# A nanobody against a mixed polar and hydrophobic surface

How does a binder cover a surface where greasy side chains sit among charged and polar ones? Burying hydrocarbon is generally rewarding, but a polar group stripped of water needs a new partner. That was the problem posed by a site, formed mostly by strands, on a sporulation protein from Lachnotalea sp. AF33-28.

The target sequence: MIKGGAALFDAVQIYMNGNQSLYIENYKGLIHYTDQLIRIQAKKYKISVVGQELNIAAYTNEEMQITGFITDIRFEY

The starting nanobody: QVQLAESGGGLVQPGGSLRLSCSASGGISSLNSVGWYRQAPGKQRELVASIILNLGDLTNYADSVKGRFTISRDNVEKRVYLEMNNLKPEDTAVYYCNAARGASEYWGQGTQVTVSS

A model of the two together, with the target as the first chain:
């Protein structure tokens, strides 16, 4: 999804509904997937989603939906 | 606790091939995912490849290795492999096995791969 103009071409987009649903766009791939850790490769960093009962409810060419009880989102280089 | 051990590193000429192996104490059946990272001198550690064992062996590769490297698993031997073909000098690095189970993450000690004439 492209929003807000050209400056967002390379950035991962994250949208949350509370702490139980997270949508992510513009990622490169999935590194780890457990019910407590989902790690995603982005262009310049990795994103670790930490929580409980984590599940990837949707995974397409353009977006991923993570559900569960999210406690932390970490950006790691 | 899970202990990871890498093997298969060594010295190889450009264009050559190596197969790295990662074993886990207790086997890989308890792990959710396994990845290979590498770190060259003066560079930061980077993801090379990953395999999500509880999602039908879904794989992910760094752009720099796509088409040359293959990550796979062997359920009988309980190992995860990184097959590296058409090796280049820029592939020279220490390669680390990394695994996840639940909230925990584990790292091996690394194995050296050197690509040089």
């Amino acid at each position: 999804m492209i929003k807000g103009g050209a400056a967002l071409f390379d950035a991962v987009q994250i949208y949350m509904n509370g702490n139980q649903s997270l949508y992510i766009e513009n990622y490169k791939g999935l590194i780890h997937y457990t019910d407590q850790l989902i790690r995603i490769q982005a262009k310049k960093y990795k994103i670790s989603v930490v929580g409980q009962e984590l599940n990837i409810a949707a995974y397409t060419n353009e977006e991923m939906q993570i559900t569960g009880f999210i406690t932390d989102i970490r950006f790691e280089y | 606790q899970v202990q990871l051990a890498e093997s298969g590193g060594g010295l190889v000429q450009p264009g050559g091939s190596l197969r790295l192996s990662c074993s886990a104490s207790g086997g890989i059946s308890s792990l959710n995912s396994v990845g290979w990272y590498r770190q060259a001198p003066g560079k930061q550690r980077e993801l090379v490849a990953s395999i999500i064992l509880n999602l039908g062996d879904l794989t992910n590769y760094a752009d720099s290795v796509k088409g040359r490297f293959t990550i796979s698993r062997d359920n009988v031997e309980k190992r995860v492999y990184l097959e590296m073909n058409n090796l280049k000098p820029e592939d020279t690095a220490v390669y680390y096995c990394n695994a996840a189970r639940g909230a925990s993450e584990y790292w091996g000690q690394g194995t050296q791969v050197t690509v040089s004439s």

All structures and binding effects here were predicted by a model, and experiments might tell a different story. Numbering is sequential along each chain, with no antibody scheme. Target residues are identified as such; all others belong to the nanobody. Each mutant was compared with the parent sequence, the best design up to that point.

## CDR1 and CDR2 along target residues 30 to 34

S33T, in CDR1, was disfavored by the calculation. The serine had rested against target H32 and hydrogen-bonded to it. Threonine kept the hydroxyl, yet no reliable complex emerged, suggesting that its extra methyl fitted poorly.

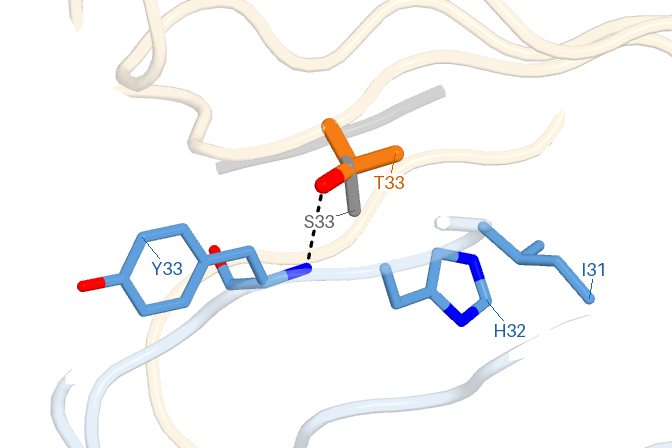
S33T beside target I31, H32 and Y33, with the old side chain gray, the new one orange and target residues blue. Only one of the repeated predictions is pictured each time, with dashes for its possible hydrogen bonds; the text goes by what most predictions agree on, which may be fewer bonds.

The CDR2 pair I52V and N54K left predicted affinity about the same. Isoleucine had spanned target L30 through Y33, whereas valine reached only target L30 and Y33. Lysine lay against target Y33, which asparagine had only grazed, while framework L47 lost target Q41. Gains and losses may have cancelled, and the parent sequence was retained.

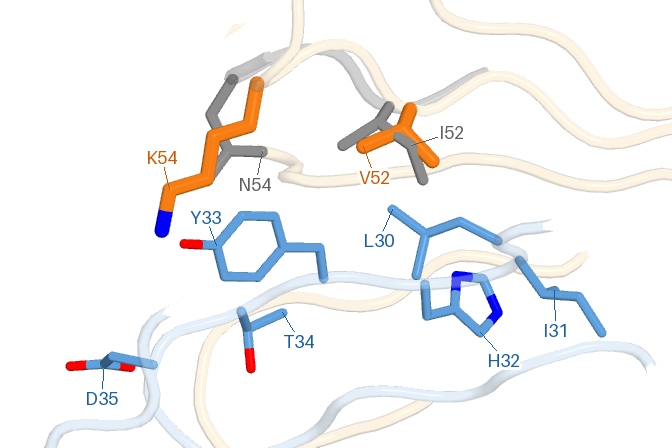
I52V and N54K with target residues L30 through D35.

I52Y with A103Y, in CDR3, underperformed in silico. Large rings replaced both the isoleucine and an alanine that had touched target Q36. The binder could not be placed confidently, and either mutation might have been responsible.

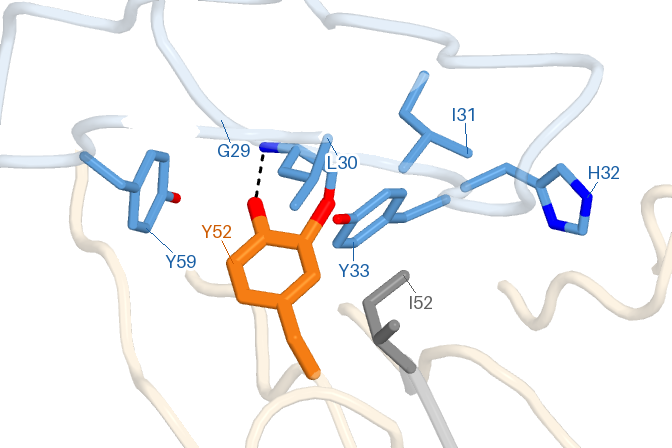
I52Y with target G29 through Y33 and Y59.

I52L alone lowered predicted affinity. Leucine matches isoleucine in size but branches farther from the backbone. With the binding geometry now uncertain, shape seemed to matter against target L30 through Y33, beyond simple hydrophobicity.

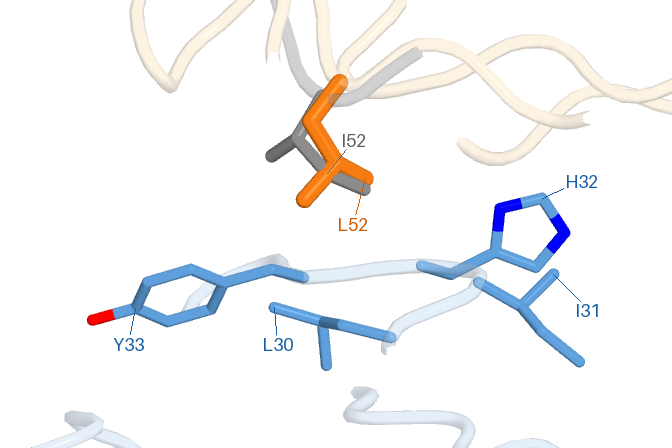
I52L beside target L30 through Y33.

Combining N32Q in CDR1 with I52L had a negative predicted effect. N32 had leaned on target T34, and the mutant gave no trustworthy arrangement. Since I52L was unfavorable by itself, this said little about the longer amide.

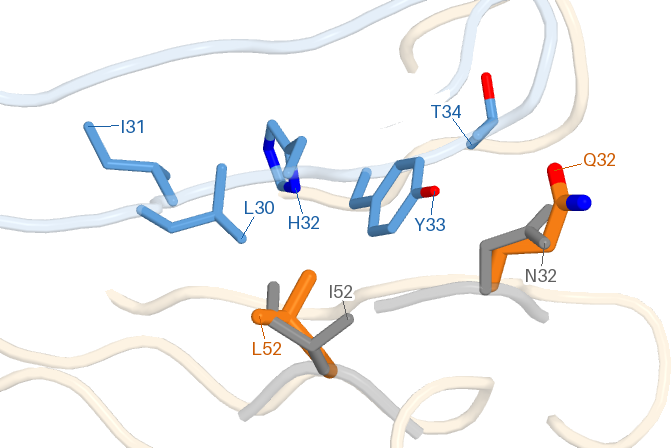
N32Q and I52L with target L30 through T34.

## CDR3 and its neighbors around target residues 30 to 36

The calculation disfavored G102Y in CDR3. The glycine backbone had hydrogen-bonded to target T34. Tyrosine left the complex unresolved, perhaps because its ring was hard to accommodate in this loop.

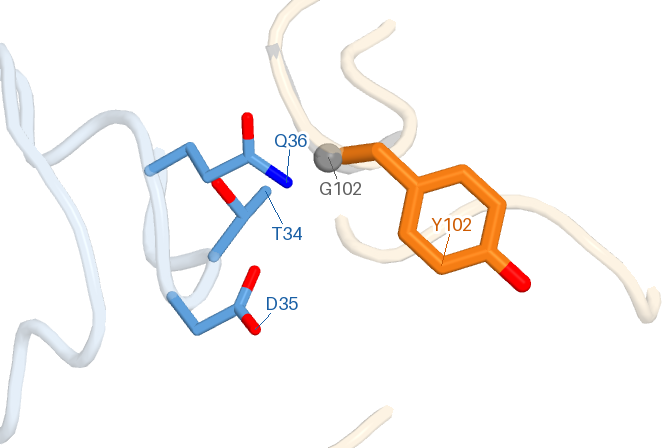
G102Y near target T34, D35 and Q36.

G102A with A103V underperformed in silico. Both added a little hydrocarbon where the loop had met target T34 and Q36. Without a dependable structure, the contacts offered no explanation.

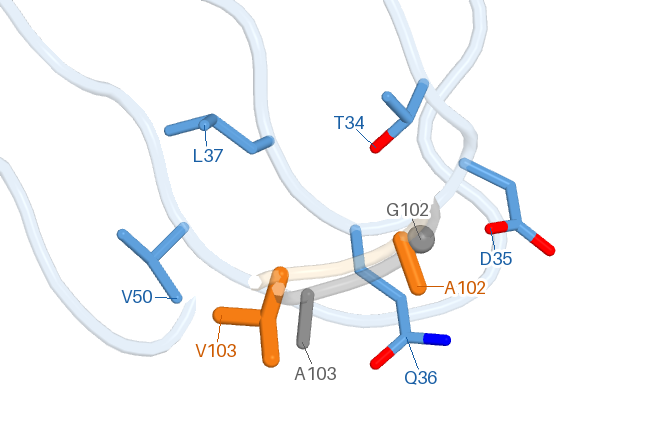
G102A and A103V with target T34 through L37 and V50.

Predicted affinity was lower for S50R in CDR2. Serine had touched target I31 and hydrogen-bonded to the backbone of target L30. A long, charged arginine plausibly crowded that close approach, although its placement was too uncertain to tell.

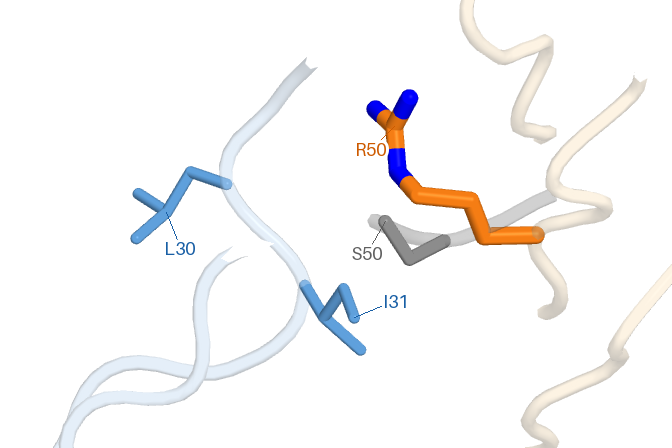
S50R beside target L30 and I31.

S33T together with I52V was disfavored by the calculation. Both original residues had touched target H32, and no convincing binding mode survived their replacement. The earlier result for threonine alone made it the likelier cause.

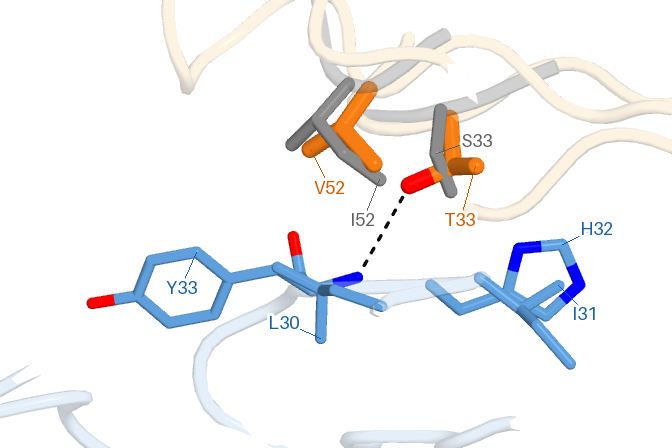
S33T and I52V with target L30 through Y33.

For S33E with G102T, the predicted effect was negative. These positions had supplied hydrogen bonds to target H32 and T34, respectively. Added charge at one or branching at the other might have interfered, but the model settled on no clear arrangement.

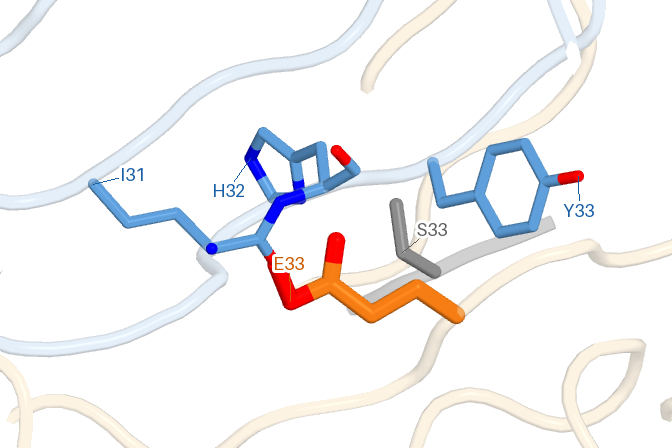
S33E beside target I31, H32 and Y33.

## The surface around target H32, L37 and R39

A100L, in CDR3, outperformed the parent sequence in silico. Alanine had touched only target H32; leucine also reached target R39. A histidine ring and an arginine's hydrocarbon stem can both support nonpolar packing, which may explain the gain.

Nearby, N32 gained contact with target H32, S33 hydrogen-bonded to the backbone of target I31, and the G102 backbone bonded to target H32. In exchange, S50 lost its hold on target L30 and I31, and I52 left target Y33. A100L was carried forward.

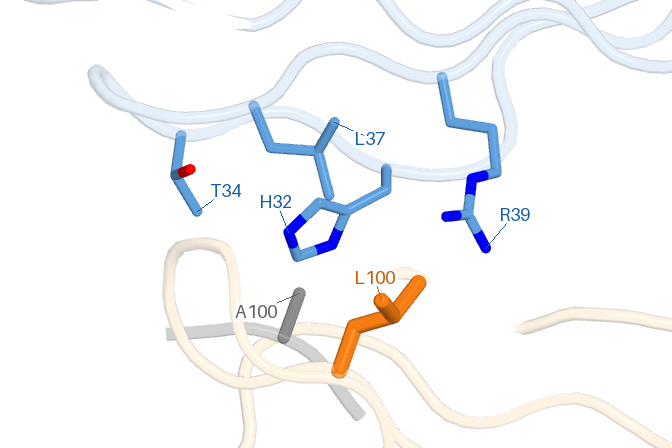
A100L among target H32, T34, L37 and R39.

On this new parent sequence, I52F made predicted affinity far lower. Isoleucine had covered target L30, I31 and H32. Phenylalanine yielded no credible complex, consistent with a spot suited to a compact side chain branched near the backbone.

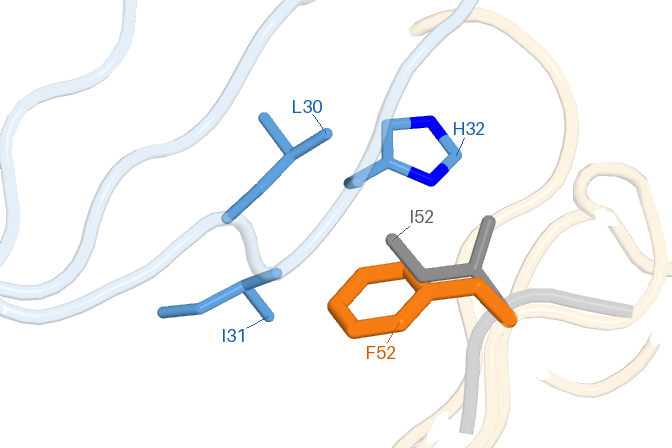
I52F laid onto the earlier design's pose, beside target L30, I31 and H32.

G102N with A103M was strongly favored by the calculation. Asparagine kept the backbone hydrogen bond to target H32, added a bond to target T34 and touched target Q36. Where alanine had only brushed target Q36 and L37, methionine settled against both and reached target V50.

Elsewhere, framework Y37 gained a hydrogen bond to target K46, and S50 and N60 met target I31 as L47 left it. An amide beside polar groups and a flexible hydrophobe beside aliphatic ones made chemical sense, but their contributions could not be separated. Both mutations joined A100L in the parent sequence.

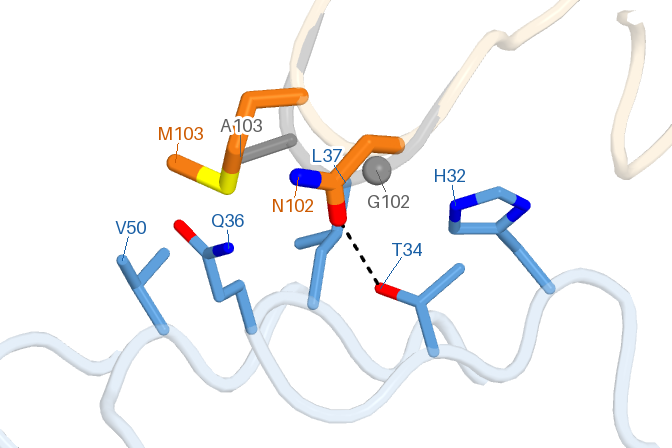
G102N and A103M with target H32, T34, Q36, L37 and V50.

E105Y, also in CDR3, had a large negative predicted effect. Glutamate had formed a salt bridge with target R39. Neutral tyrosine could not supply that charge pairing, a likely reason the binder no longer found a well-defined position.

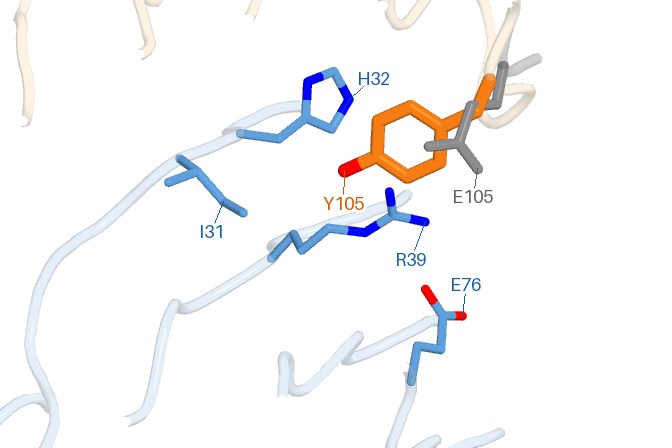
E105Y laid onto the earlier design's pose, with target I31, H32, R39 and E76.

## The loops across target residues 28 to 41

The CDR2 mutations S50N and L55I sharply lowered predicted affinity. Asparagine kept contact with target I31 and added a hydrogen bond to its backbone. However, residue 55 moved from target Y33 to target K28 and Q41, and Y37 lost its bond to target K46. This suggested a shifted binding mode, for which the new hydrogen bond did not compensate.

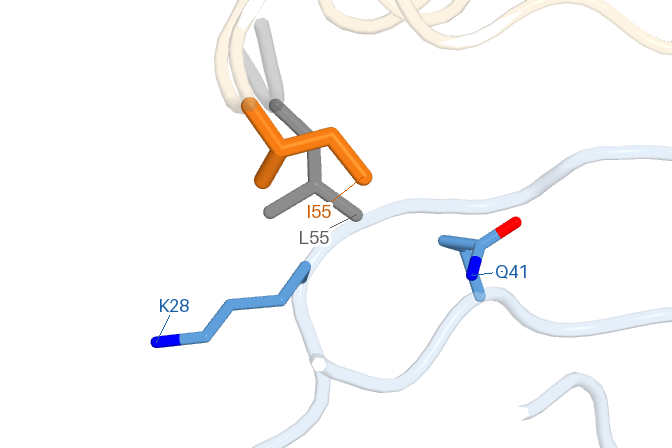
L55I near target K28 and Q41, with the old binder laid onto the new pose.

I52Y with L100Y greatly underperformed in silico. Aromatic rings replaced the aliphatic groups that had met target L30 and I31, and target H32 and R39, respectively. No reliable structure resulted; crowding at either position was possible.

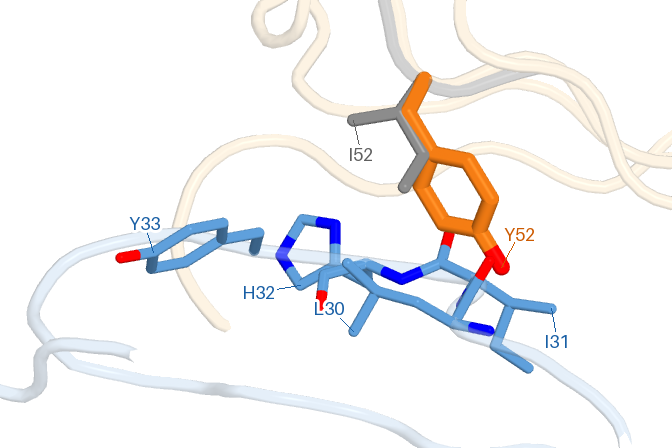
I52Y laid onto the earlier design's pose, beside target L30 through Y33.

The calculation strongly disfavored L100Q. Glutamine still touched target H32 and traded leucine's packing against target R39 for a hydrogen bond, while N60 lost target I31. Nonpolar coverage apparently mattered more here, perhaps because the bond did not repay the cost of removing water from the amide.

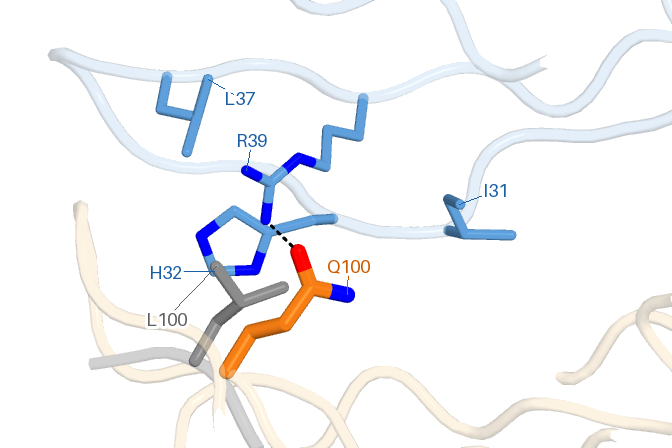
L100Q among target I31, H32, L37 and R39.

Predicted affinity was much lower with L55I and L58E in CDR2. L55 had lain against target Y33, while L58 had only skimmed target L30. Altered branching or a charge near hydrophobic surface could have hurt, but the uncertain complex did not distinguish them.

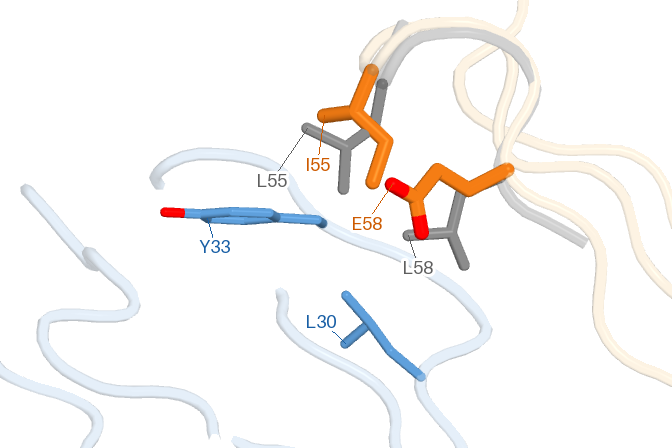
L55I and L58E laid onto the earlier design's pose, with target L30 and Y33.

For N32Y with N54Y, the predicted effect was strongly negative. In CDR1, N32 had contacted target H32 and T34; in CDR2, N54 had hydrogen-bonded to the backbone of target Y33. The mutant could not be positioned with confidence, suggesting that at least one site suited a small amide better than a ring.

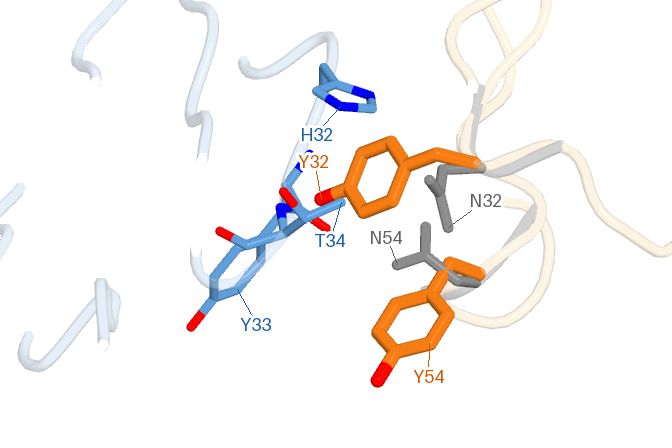
N32Y and N54Y laid onto the earlier design's pose, with target H32, Y33 and T34.

## The whole interface

The best design carried A100L, G102N and A103M, all in CDR3. It far outperformed the starting nanobody in silico, and its interface was predicted with moderate confidence.

Its sequence: QVQLAESGGGLVQPGGSLRLSCSASGGISSLNSVGWYRQAPGKQRELVASIILNLGDLTNYADSVKGRFTISRDNVEKRVYLEMNNLKPEDTAVYYCNALRNMSEYWGQGTQVTVSS

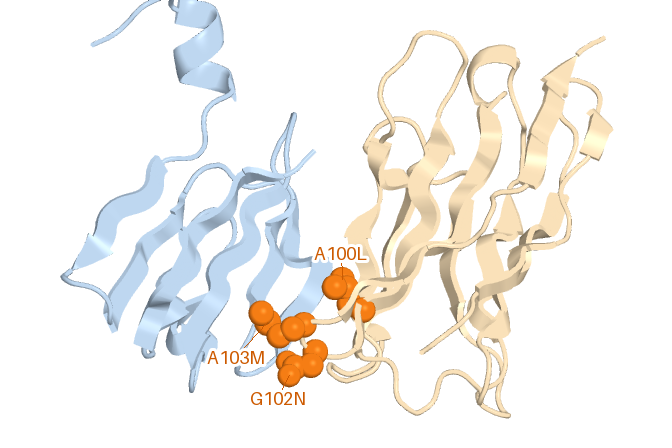
The final complex, with the target pale blue, the binder pale orange and side chains that differ from the start as orange spheres.

What did this target want from a binder? In CDR3, the predictions favored an aliphatic leucine at 100 against target H32 and R39, and an acidic residue at 105 to pair with that arginine. They also favored, as a pair, an amide at 102 bonding to target T34 and a flexible hydrophobe at 103 reaching target L37 and V50.

In CDR1 and CDR2, they favored keeping small serines at 33 and 50, beside target H32 and I31, and isoleucine at 52 over target L30 and I31, with valine tolerated alongside N54K. Support for retaining N32, N54 and L55 came only from paired mutations.

The predictions argued against leucine or aromatic rings at 52, threonine at 33, arginine at 50, tyrosine at 102 or 105, and giving up nonpolar packing at 100 for a hydrogen bond.